The target was a bacterial acyl carrier protein.

Target sequence: MSVDTKVKDILLEILDIKEEDIVPTATFIDDLGATSIDLVEIFTAFENTFNVRIDSQAGGKVKTVQDAIDLVQAALTQKGAAS

Starting nanobody, numbered sequentially along its chain: QVQLQESGGGLVQAGGSLRLSCAASGTSRGRRTYGWYRQAPGKEREFVAAIDFIYKTEYADSVKGRFTISRDNAKNTVYLQMNSLKPEDTAVYYCAVIVRPRGSYEESTYWGQGTQVTVSS

Every structure and binding outcome here was computed, and none was measured.

Ile54 to Thr and Lys56 to Ser, applied to the starting binder's CDR2 loop, yielded a tighter predicted binder. Like the isoleucine, Thr54 lay against the target's helical Glu41, Thr44 and Ala45 and made a backbone hydrogen bond to Asn48. Position 56 only grazed target Asn48 either way, and binder Asn73 lost contact with target Asp9. These contacts did not explain the gain or separate the edits. The variant became the current lead.

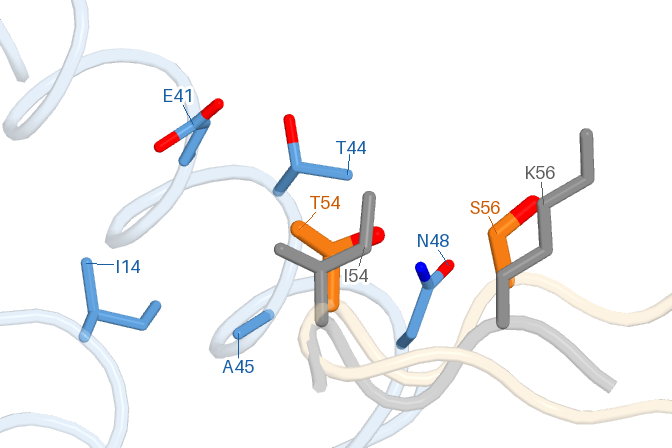
Ile54 to Thr and Lys56 to Ser, old side chains gray and new ones orange, with target Ile14, Glu41, Thr44, Ala45 and Asn48 in blue. In every panel, a dashed line is a polar contact in that particular model; the discussion ignores those that don't recur across predictions.

With Gly30 to Ser and Arg31 to Phe swapped into CDR1, the binder ended up far weaker in prediction. In the current lead, Gly30 had brushed target Glu13, while Arg31 had formed salt bridges with target Asp38 and Glu41 and a hydrogen bond to the Ile14 backbone. The variant could not be placed reliably. Phenylalanine's side chain can make none of those bonds, a plausible cause, though the serine may have contributed. Neither edit was kept.

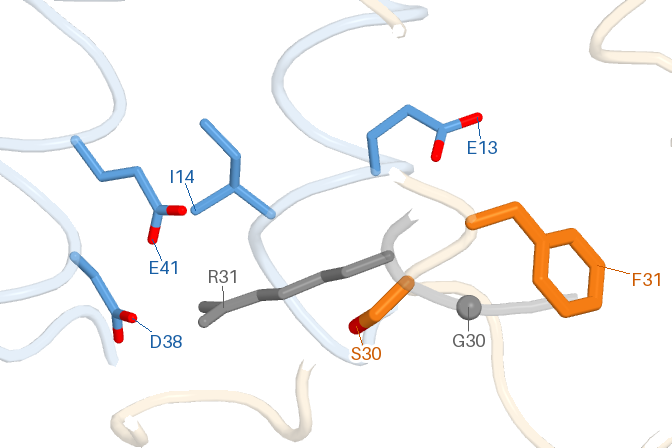
Arg31 to Phe and Gly30 to Ser, with target Glu13, Ile14, Asp38 and Glu41.

Once Arg31 to Lys and Thr54 to Arg were made, the binder was predicted to grip far more loosely than the current lead. No dependable binding arrangement emerged. Lysine kept the charge facing target Asp38 and Glu41 but lacked arginine's forked hydrogen-bonding tip, while Arg54 may have crowded the target helix around Thr44 and Ala45. Either could have been responsible, and both were dropped.

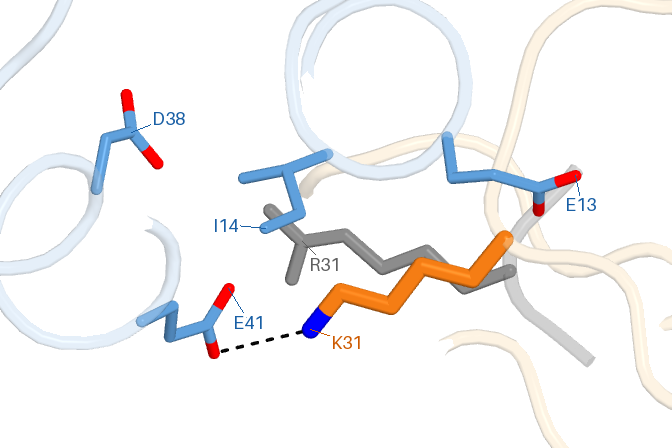
Arg31 to Lys, with target Glu13, Ile14, Asp38 and Glu41.

The variant carrying Tyr55 to Ser and Arg102 to Glu lost a great deal of predicted affinity. Tyr55 had rested on target Ile10, and Arg102 in CDR3 had touched target Asp16 and bonded to the Ile14 backbone. The variant's position on the target was uncertain. Removing an aromatic contact and bringing negative charge to an acidic surface were both plausible costs. The current lead stood.

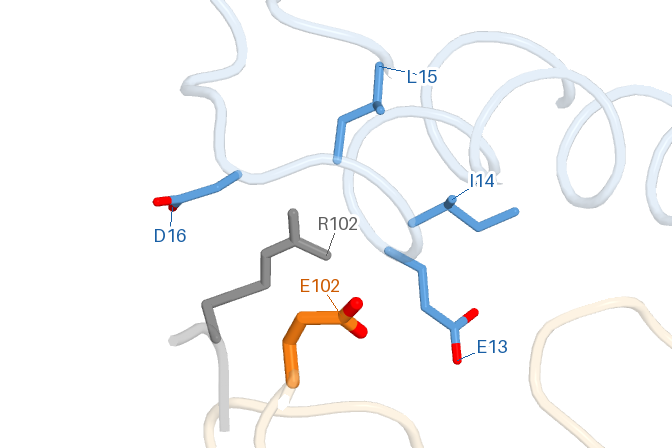
Arg102 to Glu, laid onto the earlier design's pose, with target Glu13, Ile14, Leu15 and Asp16.

With Phe53 to Asn and Ser56 to Phe, predicted affinity decreased. Phe53 in CDR2 had covered target Glu13, Ile14 and Glu41, whereas Ser56 had hardly reached target Asn48. No trustworthy complex was obtained, so the loss of the ring against target Ile14 was only a suspected cause. The pair was set aside.

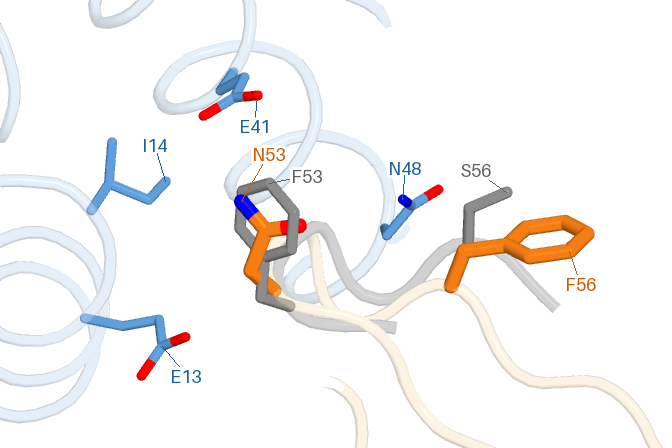
Phe53 to Asn and Ser56 to Phe, with target Glu13, Ile14, Glu41 and Asn48.

For the Tyr55 to Trp variant, modelled binding was far stronger than that of the current lead. Tyrosine had leaned on target Ile10 alone, while tryptophan also reached Met1, Lys6 and Thr49. The binder's framework Asn73 regained its contact with target Asp9. The larger indole ring probably buried more nonpolar surface, spanning two helices of the target. This variant became the current lead.

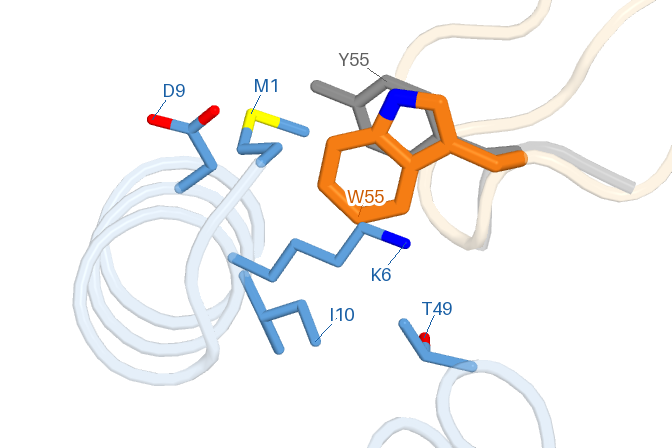
Tyr55 to Trp, the old binder laid onto the new pose, with target Met1, Lys6, Asp9, Ile10 and Thr49.

Arg29 to Lys and Phe53 to Arg, applied together, yielded a far looser predicted binder. Lys29 in CDR1 preserved the salt bridge to target Asp16. Arg53 stayed against target Glu13 and Ile14, left Ala45, and added a salt bridge to Glu41 and a bond to the Ile14 backbone. However, binder Arg32 lost its backbone bond to target Glu13, and binder Asn73 left target Asp9. The new polar contacts apparently did not repay these losses and that of the ring. Both edits were discarded.

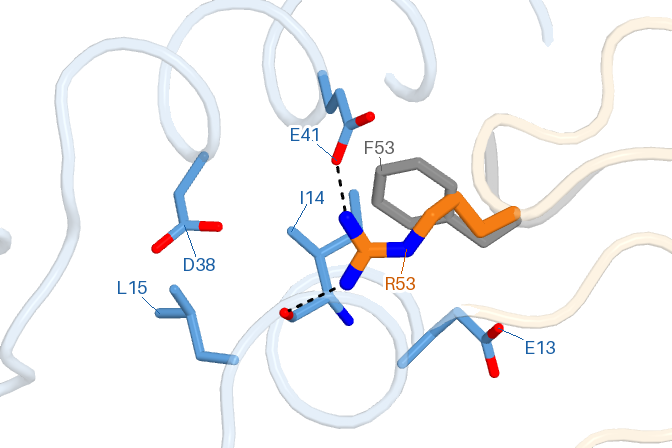
Phe53 to Arg, the old binder laid onto the new pose, with target Glu13, Ile14, Leu15, Asp38 and Glu41.

Swapping in Arg31 to His and Thr54 to Trp left the binder far weaker in prediction. In the current lead, Arg31 had lain along target Glu13 and Ile14 and paired with Glu41, and Thr54 had sat against target Ala45, Asn48 and Thr49. The variant had no well-defined placement. Short, mostly neutral histidine may have lost the salt bridge, or tryptophan may have been too bulky for the helix face. Neither was retained.

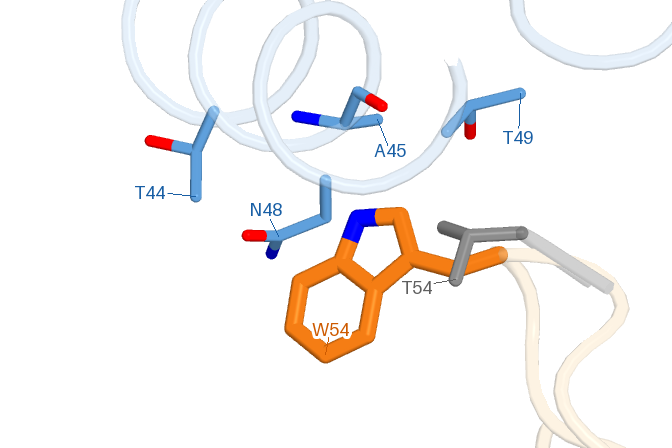
Thr54 to Trp, with target Thr44, Ala45, Asn48 and Thr49.

After Phe53 to Asn and Trp55 to Leu, the binder was expected to hold the target far more loosely than the current lead. Phe53 had met target Glu13, Ile14 and Ala45, and Trp55 had spanned target Met1, Lys6, Ile10 and Thr49. Without the two rings no reliable complex was predicted, perhaps because CDR2 offered too little nonpolar surface. The current lead was unchanged.

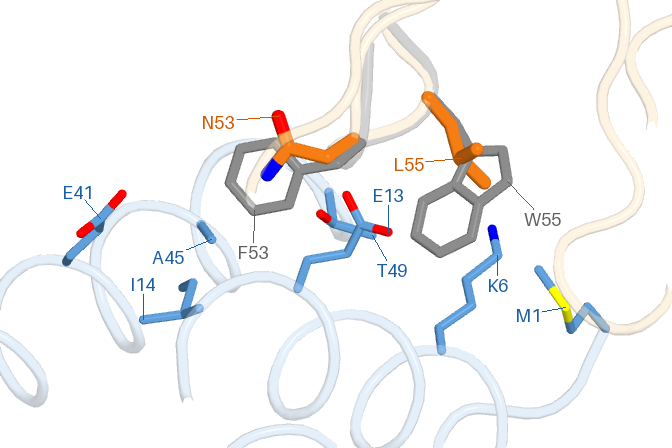
Phe53 to Asn and Trp55 to Leu, laid onto the earlier design's pose, with target Met1, Lys6, Glu13, Ile14, Glu41, Ala45 and Thr49.

Gly30 to Ala, applied alone, yielded a far looser predicted binder. Alanine skimmed target Glu13 just as glycine had, but the neighbouring binder Arg29 lost its salt bridge to target Asp16. Glycine allows backbone shapes that other residues resist, so the methyl group may have disturbed the CDR1 loop. Glycine stayed.

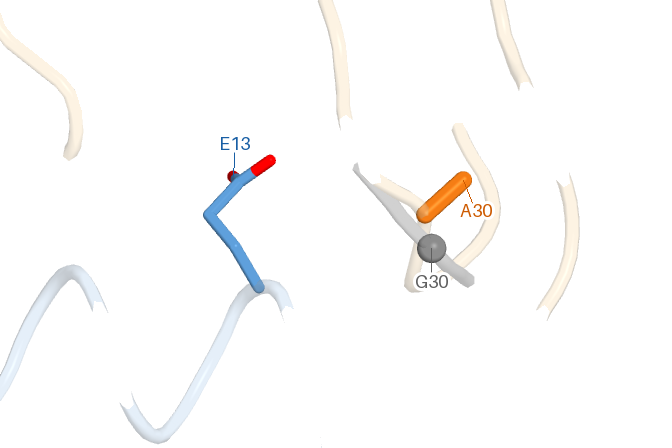
Gly30 to Ala, with target Glu13.

The variant with Arg31 to Ser and Phe53 to Glu lost much of its computed affinity. Its bound arrangement was unresolved. Serine could not replace the salt bridge to target Glu41, and glutamate put negative charge where a ring had met target Glu13, Ile14 and Ala45. Both probably suited this acidic patch poorly, and neither was carried forward.

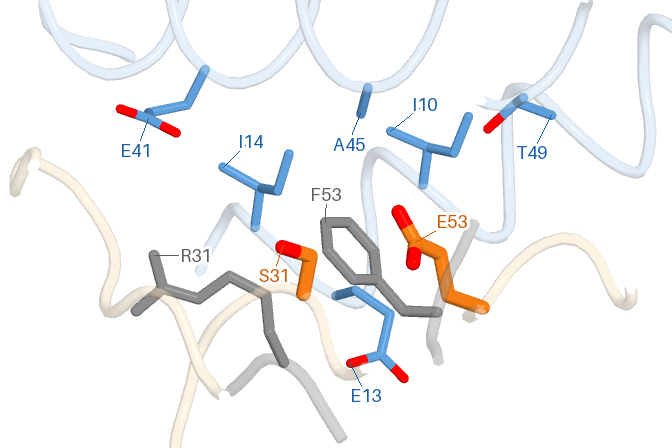
Phe53 to Glu and Arg31 to Ser, with target Ile10, Glu13, Ile14, Glu41, Ala45 and Thr49.

The Thr54 to Ser variant's predicted affinity decreased. Threonine had fitted against target Ala45, Asn48 and Thr49. Serine touched target Thr44 and Ala45 and made hydrogen bonds with Asn48 and the Glu41 backbone, but binder Phe53 came off target Ile14, and binder Asn73 off target Asp9. Threonine's methyl group may have helped seat CDR2 in a way that outweighed the new bonds. The edit was not kept.

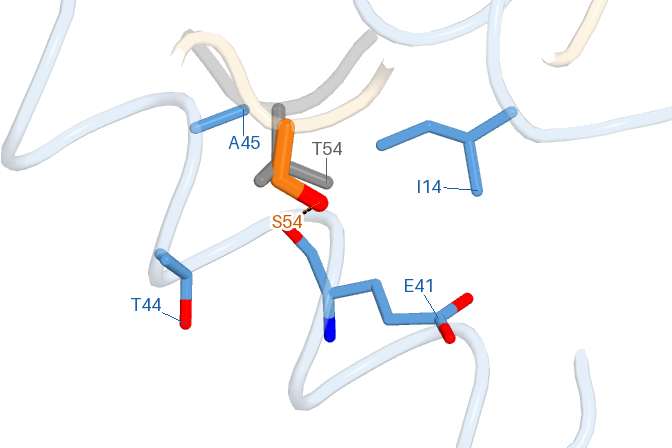
Thr54 to Ser, the old binder laid onto the new pose, with target Ile14, Glu41, Thr44 and Ala45.

For the variant combining Gly30 to Leu and Thr54 to Trp, computed binding was far weaker than that of the current lead. No credible placement showed what became of the light Gly30 contact with target Glu13, or of Thr54's fit against target Ala45, Asn48 and Thr49. A strained CDR1 and a crowded CDR2 were both possible. The two edits were dropped.

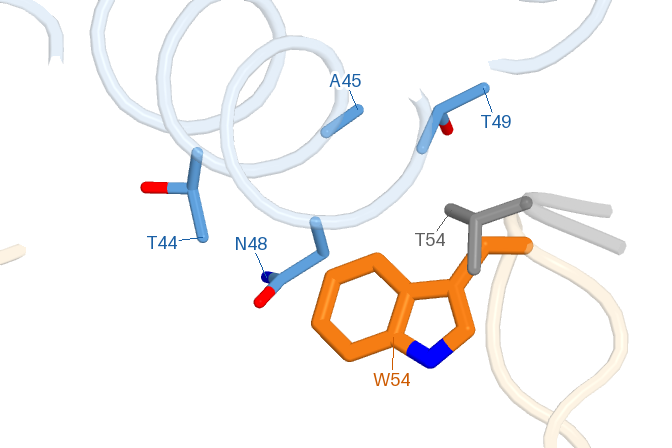
Thr54 to Trp, beside target Thr44, Ala45, Asn48 and Thr49.

Once Gly30 to Phe was made, the binder was predicted to grip more loosely than the current lead. Where glycine had only brushed target Glu13, the ring settled against Ile14 and Asp16. The setback was smaller than with alanine, so bulk alone was not the explanation. The added contact may have partly offset the cost of losing glycine's flexibility. Gly30 was retained.

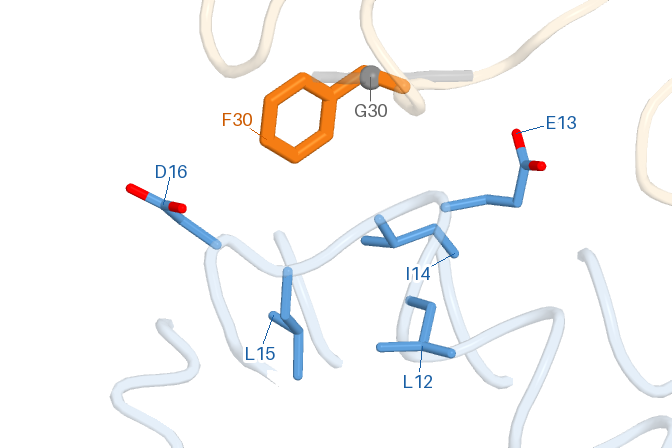
Gly30 to Phe, with target Leu12, Glu13, Ile14, Leu15 and Asp16.

The Thr54 to Asp variant suffered a large loss of predicted affinity. Aspartate still touched target Ala45 and made a backbone hydrogen bond to Asn48, but lacked threonine's close fit against Asn48 and Thr49. A carboxylate is costly to shield from water, and nearby target Glu41 may also have repelled it. The current lead stood.

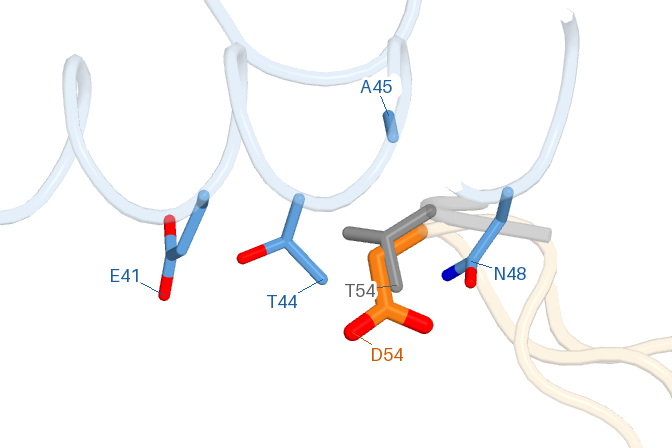
Thr54 to Asp, the old binder laid onto the new pose, with target Glu41, Thr44, Ala45 and Asn48.

The Ile98 to Ser variant's modelled affinity increased. Neither residue at this CDR3 position made lasting contact with the target, and binder Arg29 lost its salt bridge to target Asp16, so the contacts did not explain the gain. An indirect effect on loop shape was possible. The variant became the current lead.

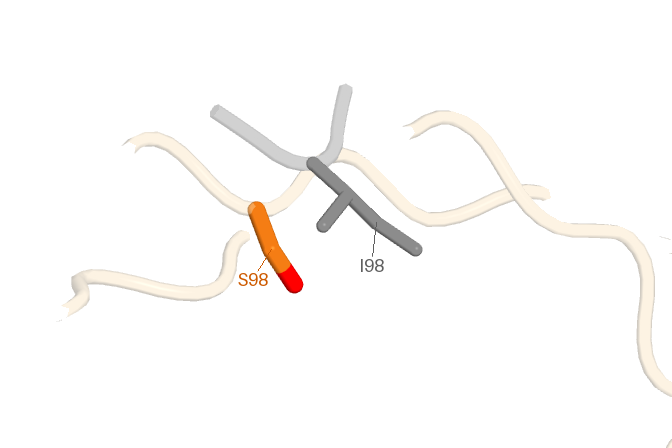
Ile98 to Ser, with no target residue close enough to be drawn.

Phe53 to Arg, applied by itself, yielded a far looser predicted binder. Phenylalanine had covered target Glu13, Ile14 and Glu41. Arginine kept the contact with target Glu13 and formed a salt bridge to Glu41 but gave up Ile14, and binder Asn73 again left target Asp9. Together with the earlier Arg53 variant, this suggested that a nonpolar ring was worth more here than a complementary charge. Phe53 stayed.

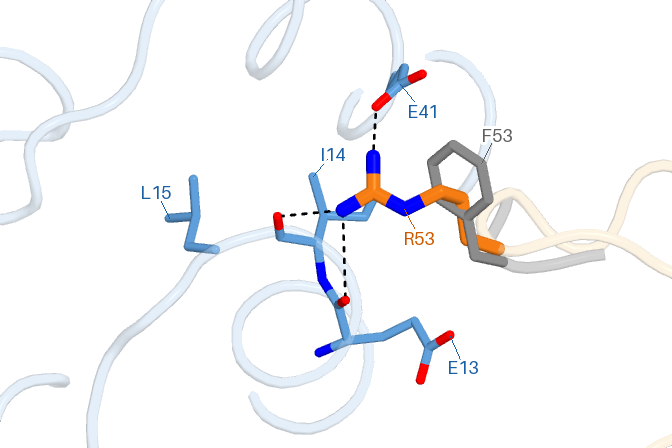
Phe53 to Arg, with target Glu13, Ile14, Leu15 and Glu41.

With Arg32 to Tyr and Arg102 to Tyr swapped in, the binder ended up stronger in prediction. Tyr32 in CDR1 kept the backbone bond to target Glu13 without the salt bridge. Arg102 had bonded to the target's Gly33 backbone and paired with Asp38; Tyr102 instead bonded to the backbone of target Leu12 and Glu13 and lay against Glu13, Leu15 and Asp16. Binder Arg29 gained bonds to the backbone of target Leu12 and Leu15, and binder Arg31 gained contact with target Ile14. A closer fit at this helix end seemed to outweigh the lost salt bridges, though neither edit was tested alone. Both entered the current lead.

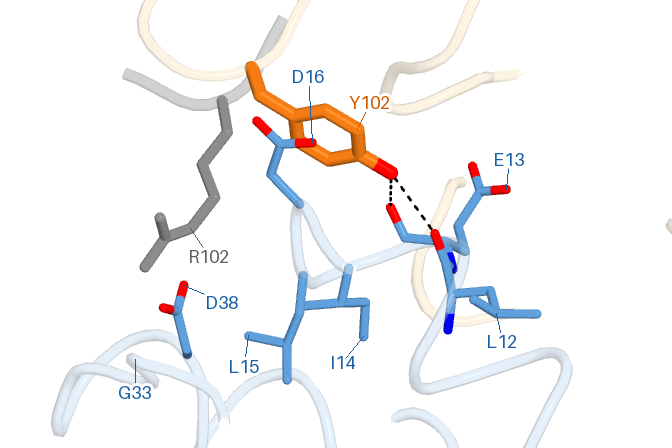
Arg102 to Tyr, with target Leu12, Glu13, Ile14, Leu15, Asp16, Gly33 and Asp38.

After Trp55 to Tyr and Tyr102 to Arg, the binder was predicted to grip far more loosely than the current lead. Trp55 had pressed on target Ile10 and Glu13, whereas tyrosine only skimmed those residues, Asn48 and Thr49. Arg102 touched target Asp16, paired with Asp38 and bonded to the Ile14 backbone, but Tyr102's bonds were gone, as were those from binder Arg29 to target Leu12 and Leu15. Either reversal could have contributed, and neither was kept.

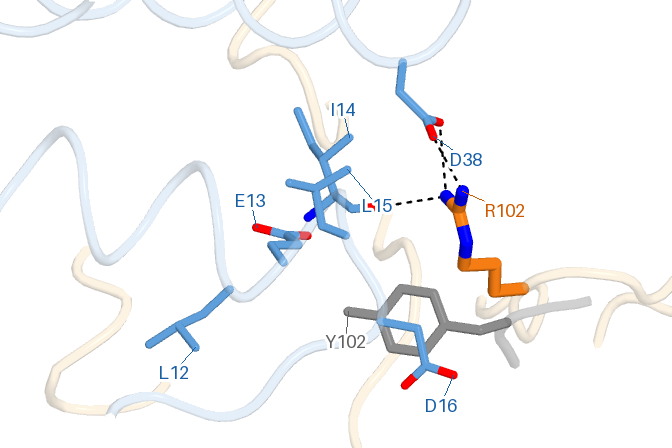
Tyr102 to Arg, with target Leu12, Glu13, Ile14, Leu15, Asp16 and Asp38.

The best design overall carried Arg32 to Tyr, Ile54 to Thr, Tyr55 to Trp, Lys56 to Ser, Ile98 to Ser and Arg102 to Tyr. Its predicted binding was far stronger than that of the starting nanobody, and its interface was modelled with confidence.

Final sequence: QVQLQESGGGLVQAGGSLRLSCAASGTSRGRYTYGWYRQAPGKEREFVAAIDFTWSTEYADSVKGRFTISRDNAKNTVYLQMNSLKPEDTAVYYCAVSVRPYGSYEESTYWGQGTQVTVSS

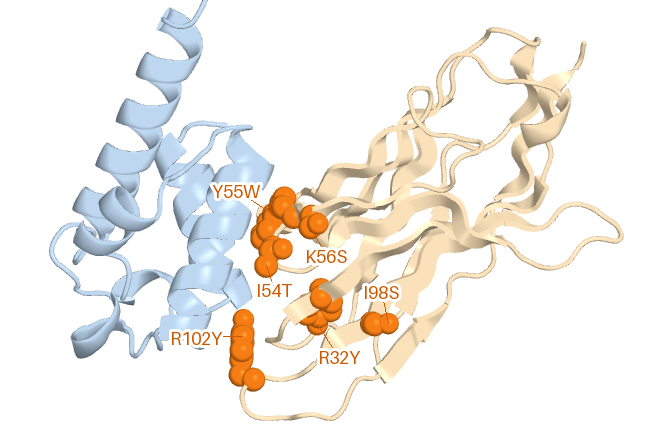
The whole final complex, target pale blue and binder pale orange, with side chains that differ from the start as orange spheres.

The predictions favored a binder that covered the target's Ile10, Glu13 and Ile14 with aromatic rings from CDR2, phenylalanine at 53 and tryptophan at 55, each supported by a single-edit comparison. Between them they favored a compact, branched, uncharged threonine at 54, against target Glu41, Thr44 and Ala45. They also preferred glycine at binder position 30 and, for unexplained reasons, serine over isoleucine at 98.

Other preferences rested on paired edits or modelled contacts alone. Binder Arg31 bridged target Asp38 and Glu41, and every variant replacing it fared far worse. Binder Arg29 and Tyr102 hydrogen-bonded to the target backbone where helix gave way to loop, between Leu12 and Ile17. Target Glu13 was held by the binder's Tyr32 backbone and framework Arg71 and Asn73.

The predictions disfavored arginine at binder position 53, serine or aspartate at 54, and every tested replacement of Gly30. Less certainly, they disfavored bulky residues at 54, nonaromatic ones at 55, and acidic or small polar ones at 53, along with glutamate at 102. Although the target was acidic, they did not favor salt bridges gained at the expense of a well-seated aromatic ring.